# Reading a nanobody interface on a bacterial YlxR domain-containing protein

Target, a bacterial YlxR domain-containing protein (possibly a single domain of it): MAKQKKIPMRMCLGCQEMKPKKELIRVVRTPEGEVLIDKTGKKAGRGAYICPSLSCFEKAKKGKKFEKALNHPVSPEIIEKLQQELTESEQS

Starting nanobody (VHH): QLQLVESGGGLVQAGGSLRLSCTASGSFDDMGWFRQGPGKEREFVAVIDLYDGDTYYVDSVKGRFTISRDNAKNTLYLQMNSLKSEDTAVYYCAAQRRTPKRPAYWGKGTRVTVSS

Predicted structure:
Amino acid sequence: MAKQKKIPMRMCLGCQEMKPKKELIRVVRTPEGEVLIDKTGKKAGRGAYICPSLSCFEKAKKGKKFEKALNHPVSPEIIEKLQQELTESEQS
Amino acid sequence: QLQLVESGGGLVQAGGSLRLSCTASGSFDDMGWFRQGPGKEREFVAVIDLYDGDTYYVDSVKGRFTISRDNAKNTLYLQMNSLKSEDTAVYYCAAQRRTPKRPAYWGKGTRVTVSS
Repeated sequence: MAKQKKIPMRMCLGCQEMKPKKELIRVVRTPEGEVLIDKTGKKAGRGAYICPSLSCFEKAKKGKKFEKALNHPVSPEIIEKLQQELTESEQS
Repeated sequence: QLQLVESGGGLVQAGGSLRLSCTASGSFDDMGWFRQGPGKEREFVAVIDLYDGDTYYVDSVKGRFTISRDNAKNTLYLQMNSLKSEDTAVYYCAAQRRTPKRPAYWGKGTRVTVSS
């Protein structure tokens, strides 16, 4: 099995299942204290992962799992922005 | 071609009930409802996880609205009871697939007007 590549796996905050990292959305707390979706995977800071799914997002929100994983408060305005970004069809 | 077609909107008296429907032409992992009231931004109303059946609601509709689905008809419902004037809005059906990562799909909306 020398050529079989190990697929990086992360746990979704919502459903708490291990998923391929490339299938998940990274939410990051930047060094400046901003909480945002990291569409590139390259932003500096503490990261957490969720499925690209409103229900997984709602599960994570209800359990305060973003705040726990990022060790940082997340304002309602940021939560609403994250929810909107999960439903958008493209990025600019 | 994936489509979401809403129906069931209309004029209803405060305290009344209305059931919205959304028929999907394909399969999804989540389905839900959003609404946009006059002069307001679109807001989340409810979502159902189509794998485990879990449902989530915005606080203002809890105990009054029920999201459900009929798998045989590939149709999502929103039962709205004890309607209030602040529930007046255009209601949109939305759906997502988790894998592969895709944009959300949206219907064109159905208007609900709650009169006092």

The site centered on the target helix running from L54 to K62, the C51–S53 loop leading into it, and the end of another helix around L86 and T87. In the starting design, binder D30 in CDR1 and R98 in CDR3 hydrogen-bonded to target S53 and S55. Binder framework residues F34 and V47 rested against target L54, while binder D49, D52 and D54 in CDR2 formed salt bridges with target K59.

All structures and effects described here were predicted by a model, and none was checked in an experiment. Numbering is sequential along each chain and follows no antibody scheme. A script chose the mutations, and each mutant was built from and compared with the current lead.

## CDR2 and CDR3 on either side of the target helix

Y56N with Q96N left predicted binding essentially unchanged, and the current lead stayed. Binder Y56, at the edge of CDR2, had lain across target E58, K59 and K62, whereas asparagine reached only E58. In CDR3, N96 kept the hydrogen bond to the target L54 backbone and touched S53, but lost the bond to L86. Binder D30 also lost some hydrogen bonds, and new packing by binder V47 and P103 may have offset these losses.

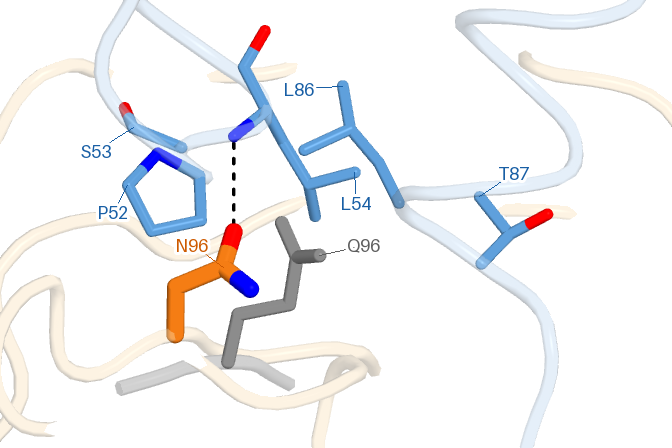
Q96N beside target P52, S53, L54, L86 and T87, with the old side chain in gray, the new one in orange and target residues in blue. Only one of the repeated predictions is pictured each time, with dashes for its possible hydrogen bonds; the text follows the consensus of the predictions, so the two can differ.

D49M with Y56Q was predicted to diminish binding. The pair removed a salt bridge to target K59 and the aromatic ring that had packed against the same lysine. The mutant could not be placed reliably on the target, and either loss could have been responsible.

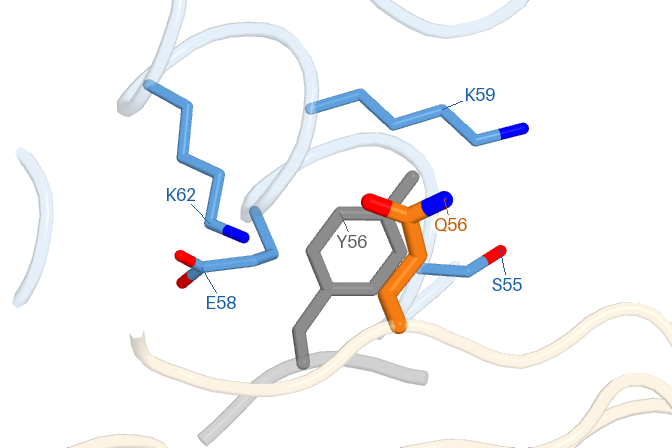
Y56Q with target S55, E58, K59 and K62.

With K101L and A104L, both in CDR3, the modelled interaction got weaker. Binder K101 had leaned on target P52, and A104 had only grazed T87 and E88. No dependable arrangement emerged for the leucines, so the lost charge and the added bulk both remained possible causes.

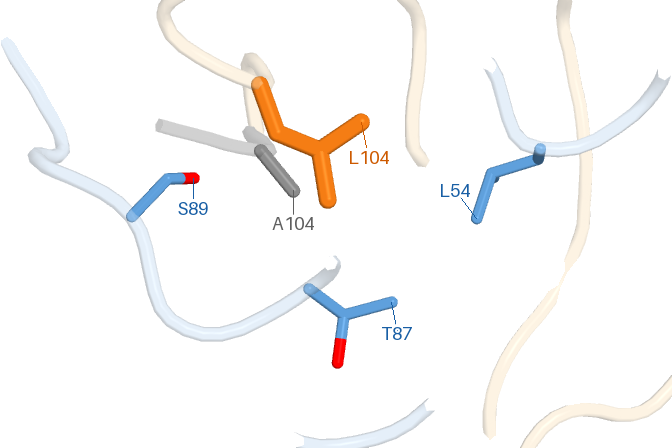
A104L near target L54, T87 and S89.

D49Y with Y56K also weakened the modelled interaction, leaving the binder's orientation uncertain. Tyrosine could not reproduce the aspartate's salt bridge to target K59, and lysine put a positive charge where Y56 had met target K59 and K62. A poorer charge match was a plausible explanation.

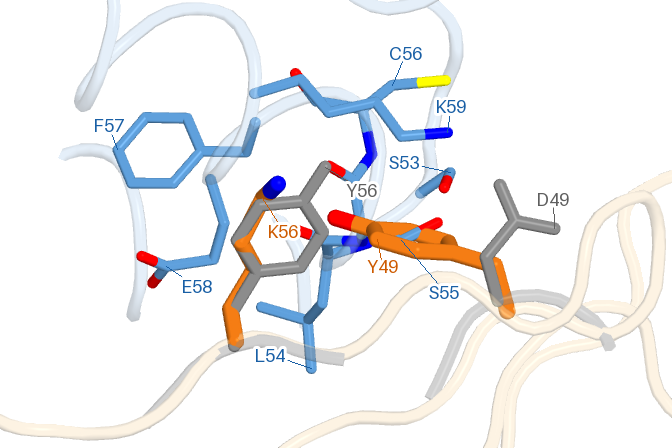
Y56K and D49Y laid onto the earlier design's pose, along target S53 through K59.

## CDR1 and CDR3 around the helix ends

D30E alone was predicted to diminish binding. Binder D30 had hydrogen-bonded to target S53 and S55 and to the backbone of L54 and S55. Backbone NH groups are exposed at the start of a helix, which makes it a good home for a carboxylate. Glutamate kept the charge but gave no convincing complex, suggesting that side-chain length mattered too.

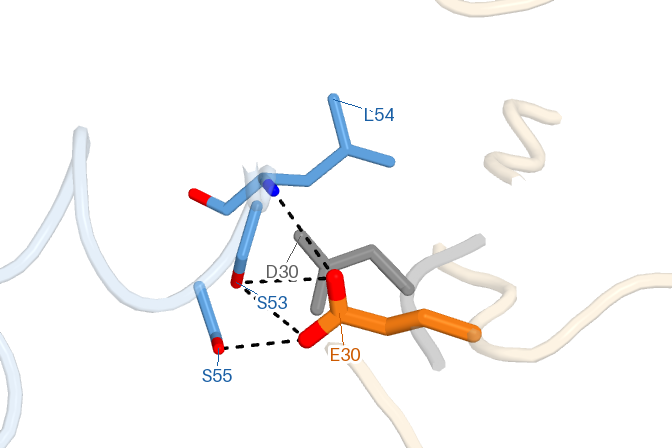
D30E beside target S53, L54 and S55.

R97Q with P100I was predicted to boost binding, and this mutant became the current lead. Neither position made much contact before or after, with both new residues just brushing target P52. The gains appeared nearby: binder K101 packed against target L24, P103 met target E88, and A104 formed a backbone-to-backbone hydrogen bond with target T87. The pair probably let CDR3 settle differently, though neither mutation could be credited alone.

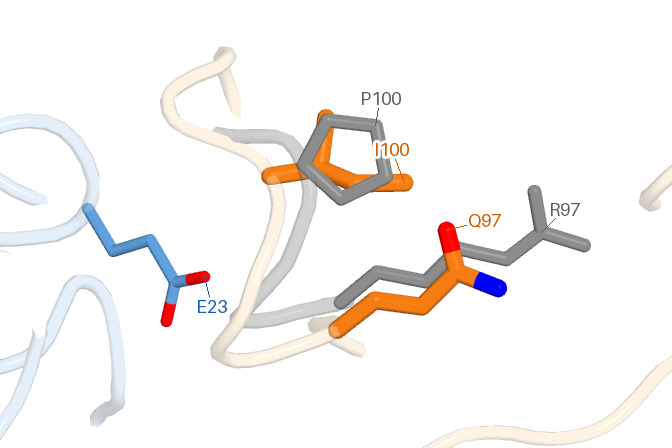
P100I and R97Q with target E23.

K101Y with A104N made the modelled interaction much weaker. In the current lead, binder K101 lay against target E23, L24 and I25 and hydrogen-bonded to the L24 backbone, while A104 sat against T87. Both CDR3 contact points changed together, and the mutant's placement was too uncertain to show which mattered more.

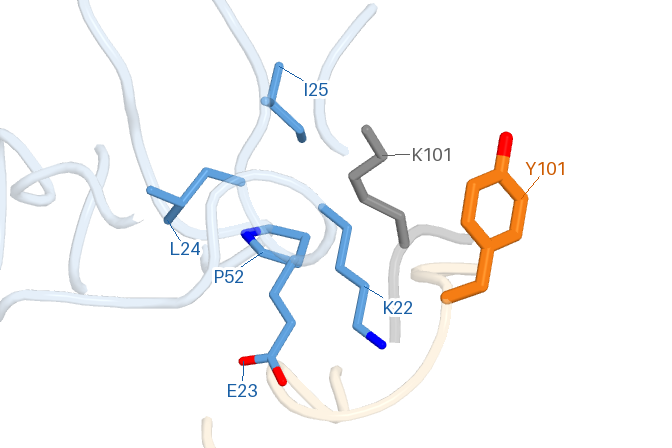
K101Y overlaid on the earlier design's pose, with target K22, E23, L24, I25 and P52.

D30F with P103Q was predicted to diminish binding sharply, and no reliable complex was found. A phenylalanine side chain could not accept the hydrogen bonds that D30 had received at target S53–S55. That seemed the likelier problem, although the binder's P103, which had rested on target E88 and S89, was replaced as well.

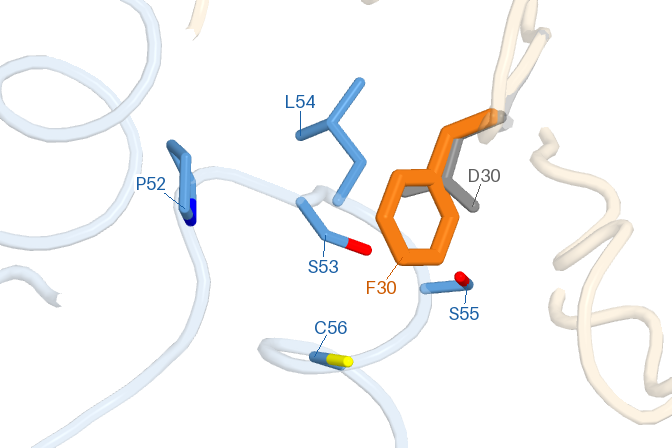
D30F superimposed on the earlier design's pose, beside target P52 through C56.

## CDR3 between target P52 and T87

For T99S with P103G, the modelled interaction got stronger, and both mutations joined the current lead. Binder S99 touched target E23 just as threonine had. G103 only skimmed target L86–E88, giving up the proline's packing, and binder R98 lost contact with target C56. The contacts did not explain the gain, although glycine's backbone freedom may have relaxed the loop.

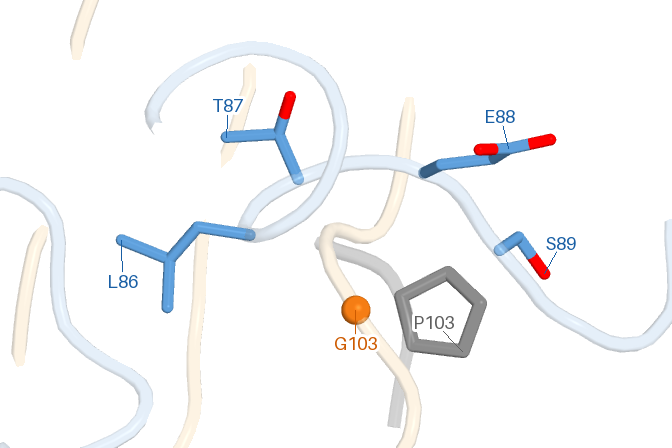
P103G beside target L86, T87, E88 and S89.

I100Y with A104L was predicted to diminish binding greatly. Binder Y100 found no lasting partner. L104 packed against target L54 and T87, but its backbone hydrogen bond moved from T87 to E88, and binder D30 lost its bonds to the target L54 and S55 backbone. The added bulk may have shifted the binder, gaining some packing at the expense of the polar fit.

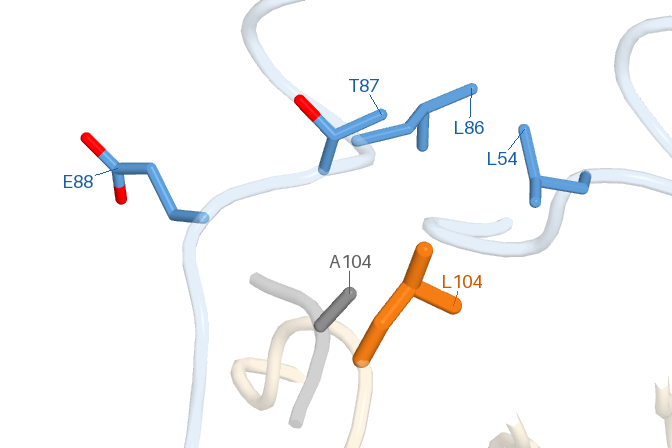
A104L among target L54, L86, T87 and E88.

A104G on its own weakened the modelled interaction. Glycine preserved the backbone hydrogen bond with target T87 but lost alanine's packing against that residue, and renewed contact between binder R98 and target C56 did not compensate. The methyl group appeared useful, either for filling a small space or for restraining the loop next to G103.

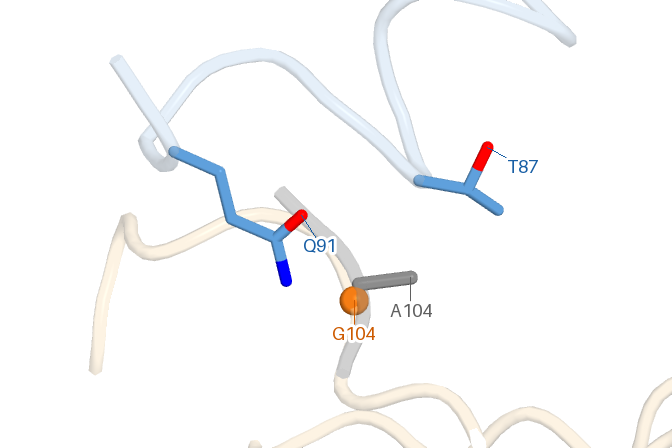
A104G with target T87 and Q91.

Q96H was predicted to boost binding and was carried into the current lead. Histidine kept glutamine's hydrogen bonds to the target L54 and L86 backbones and extended its packing from S53 to P52 and L54. Its ring probably filled the space better while still linking the two helices. The framework adjusted too: binder F34, F44 and V47 gained contacts with target T87, L54 and S55, respectively, although some others, including F44 with target Q83, were lost.

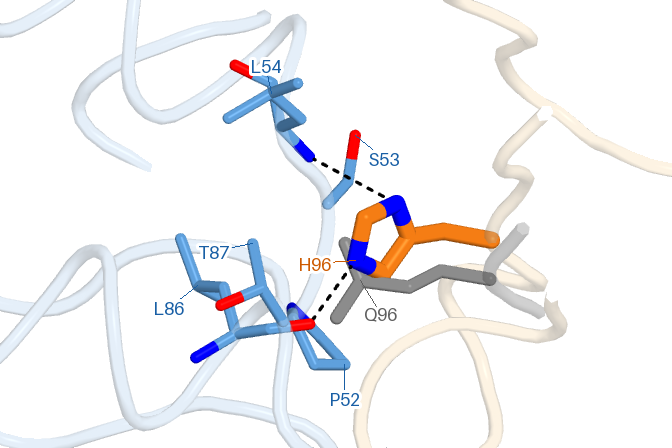
Q96H among target P52, S53, L54, L86 and T87.

## Charged side chains across the CDRs

K101R made no appreciable difference to predicted binding, so the current lead kept lysine. Binder K101 had packed against target E23, L24 and P52 and hydrogen-bonded to the L24 backbone. Arginine instead formed a salt bridge with target E90, apparently an even trade.

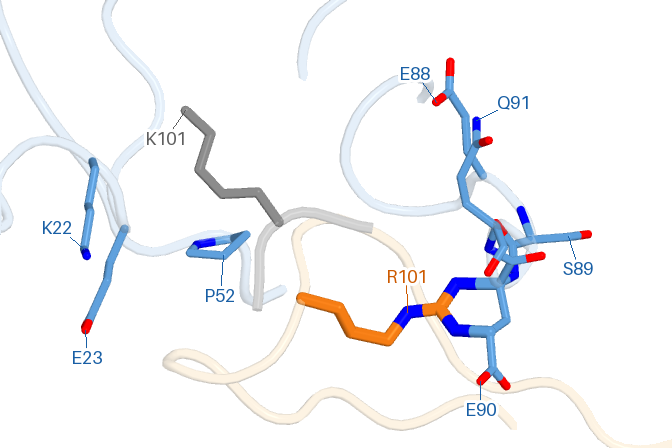
K101R with target K22, E23, P52 and E88 through Q91.

With D30Q, the modelled interaction got far weaker. Glutamine can hydrogen-bond, but it is neutral and longer than aspartate, and the mutant had no trustworthy position on the target. Together with D30E, this suggested that the network at target S53–S55 depended on a short acidic side chain.

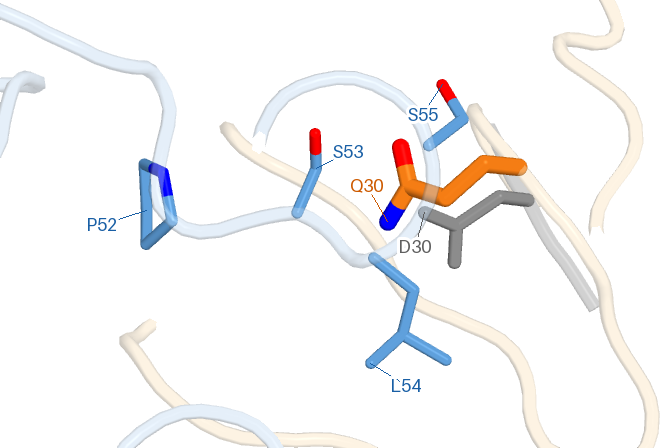
D30Q beside target P52, S53, L54 and S55.

D49E was predicted to diminish binding severely. Binder D49 had nestled against target S55 and K59 while forming a salt bridge with the lysine. Glutamate offered the same charge, yet no well-defined complex resulted. Its extra methylene may have been hard to accommodate so close to the helix.

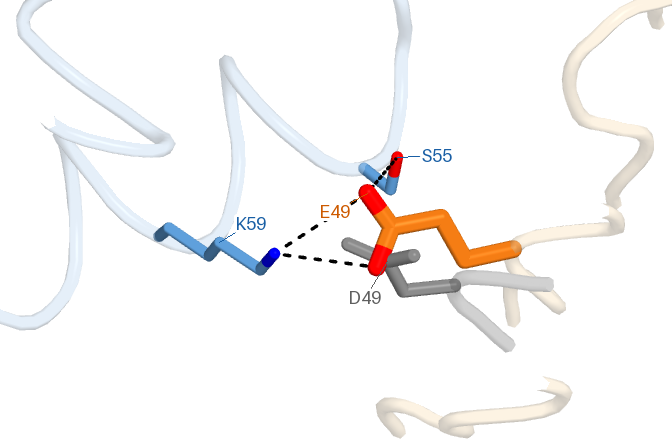
D49E with target S55 and K59.

K101F weakened the modelled interaction. The ring made only glancing contact with target P52 and E90, losing lysine's packing on E23 and L24 and its hydrogen bond to the L24 backbone. Unlike arginine, it had no charge to pair with E90. A new hydrogen bond from binder D49 to target S55 was apparently not enough to compensate.

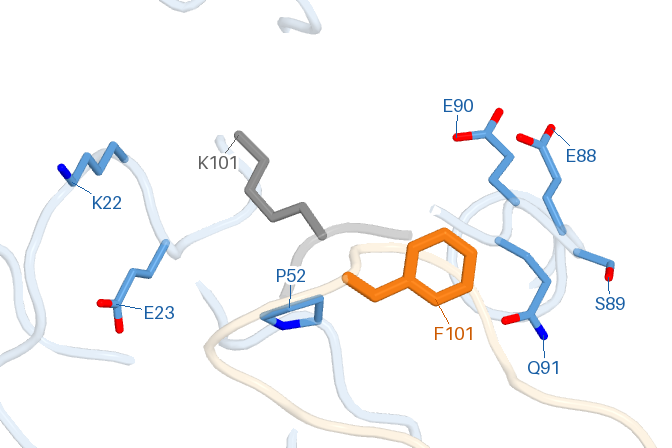
K101F near target K22, E23, P52 and E88 through Q91.

D30G with R102L was predicted to diminish binding by a wide margin. Binder R102 had hardly engaged the target's tail, whereas L102 packed against target I25, I37 and K39. G30, however, held no steady contact. Binder D54 also lost its salt bridge to target K59, and H96 exchanged its bond to the target L54 backbone for one to P52. The interface seemed to have slipped, though the mutations' separate roles were unresolved.

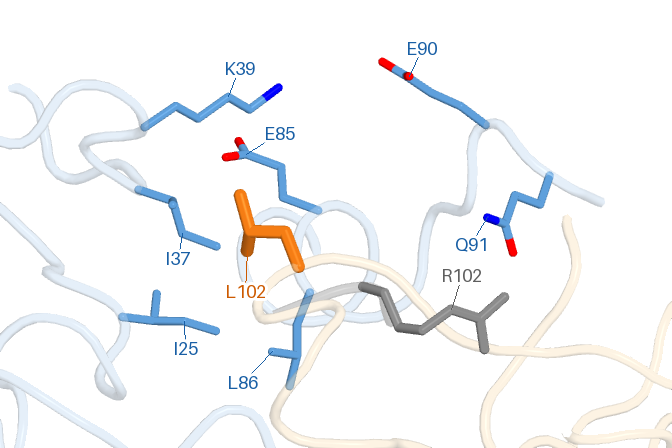
R102L with target I25, I37, K39, E85, L86, E90 and Q91.

D49Y by itself made the modelled interaction much weaker, with no credible docked arrangement. A large neutral ring replaced the small acid that had fitted against target S55 and paired with K59. Read alongside D49E and the mutant containing D49M, this pointed to tight limits on size, probably with a role for charge too.

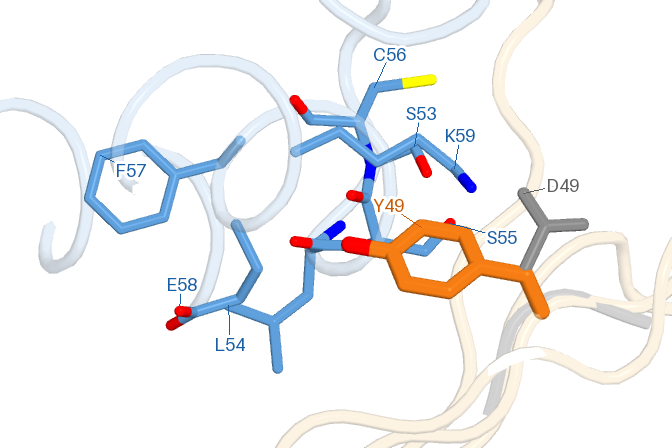
D49Y placed onto the earlier design's pose, along target S53 through K59.

K101N was predicted to diminish binding. Asparagine scarcely reached target L24 and P52 and lost the hydrogen bond to the L24 backbone. Polarity alone therefore seemed insufficient, since the residues that fared best here, lysine and arginine, combine length with a positive charge.

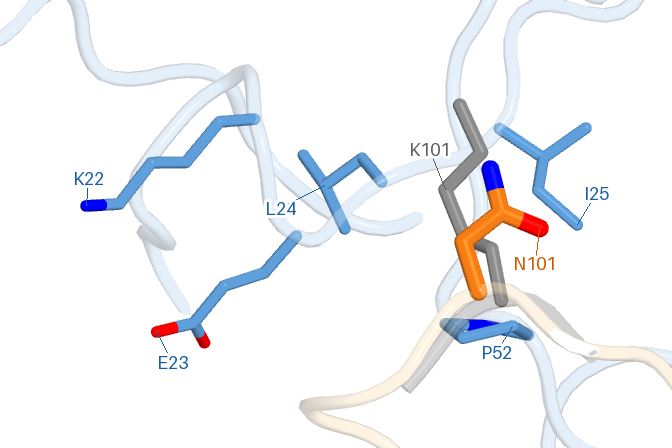
K101N beside target K22, E23, L24, I25 and P52.

## The whole interface

The best design overall: QLQLVESGGGLVQAGGSLRLSCTASGSFDDMGWFRQGPGKEREFVAVIDLYDGDTYYVDSVKGRFTISRDNAKNTLYLQMNSLKSEDTAVYYCAAHQRSIKRGAYWGKGTRVTVSS

It carried Q96H, R97Q, T99S, P100I and P103G, all in CDR3. Its modelled interaction was far stronger than that of the starting design, although the interface was predicted with only moderate confidence.

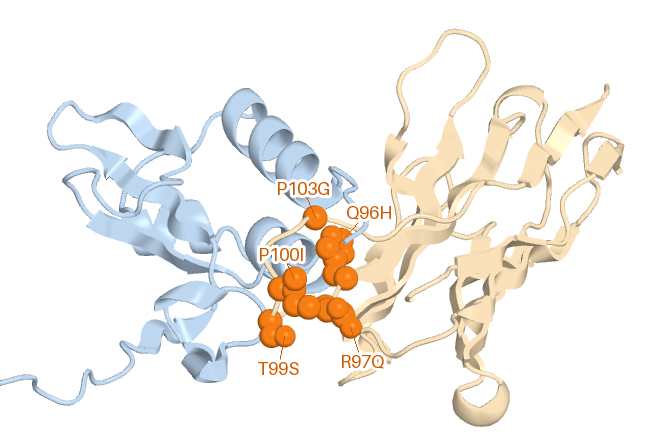
The whole final complex, with the target in pale blue, the binder in pale orange and the side chains that differ from the start as orange spheres.

The predictions favored short acids facing the target helix: binder D30 at target S53–S55, and binder D49 against S55 and K59. Binder D52 and D54 also paired with K59, and Y56 covered E58, K59 and K62. Binder F34, F44, V47 and W106 supplied hydrophobic packing around target L54 and T87. None of these supporting residues was mutated alone, so their individual value remained open.

In CDR3, the predictions favored histidine at 96 to link the target L54 and L86 backbones, with the unmutated R98 bonding to target S53 and S55. Position 101 did best with a long, positive side chain. Position 104 did best with alanine, which packed against target T87 and, in the final design, made its backbone hydrogen bond with L86. Replacing the prolines at 100 and 103 was favorable in the pairs R97Q/P100I and T99S/P103G, probably through loop shape.

The predictions argued against replacing binder D30 or D49, even with glutamate, against neutral residues at 101, and against glycine at 104. Larger residues at 104 also fared poorly, though only in double mutants. Extra hydrophobic contact was worth avoiding where it came at the cost of the polar fit at target S53–S55.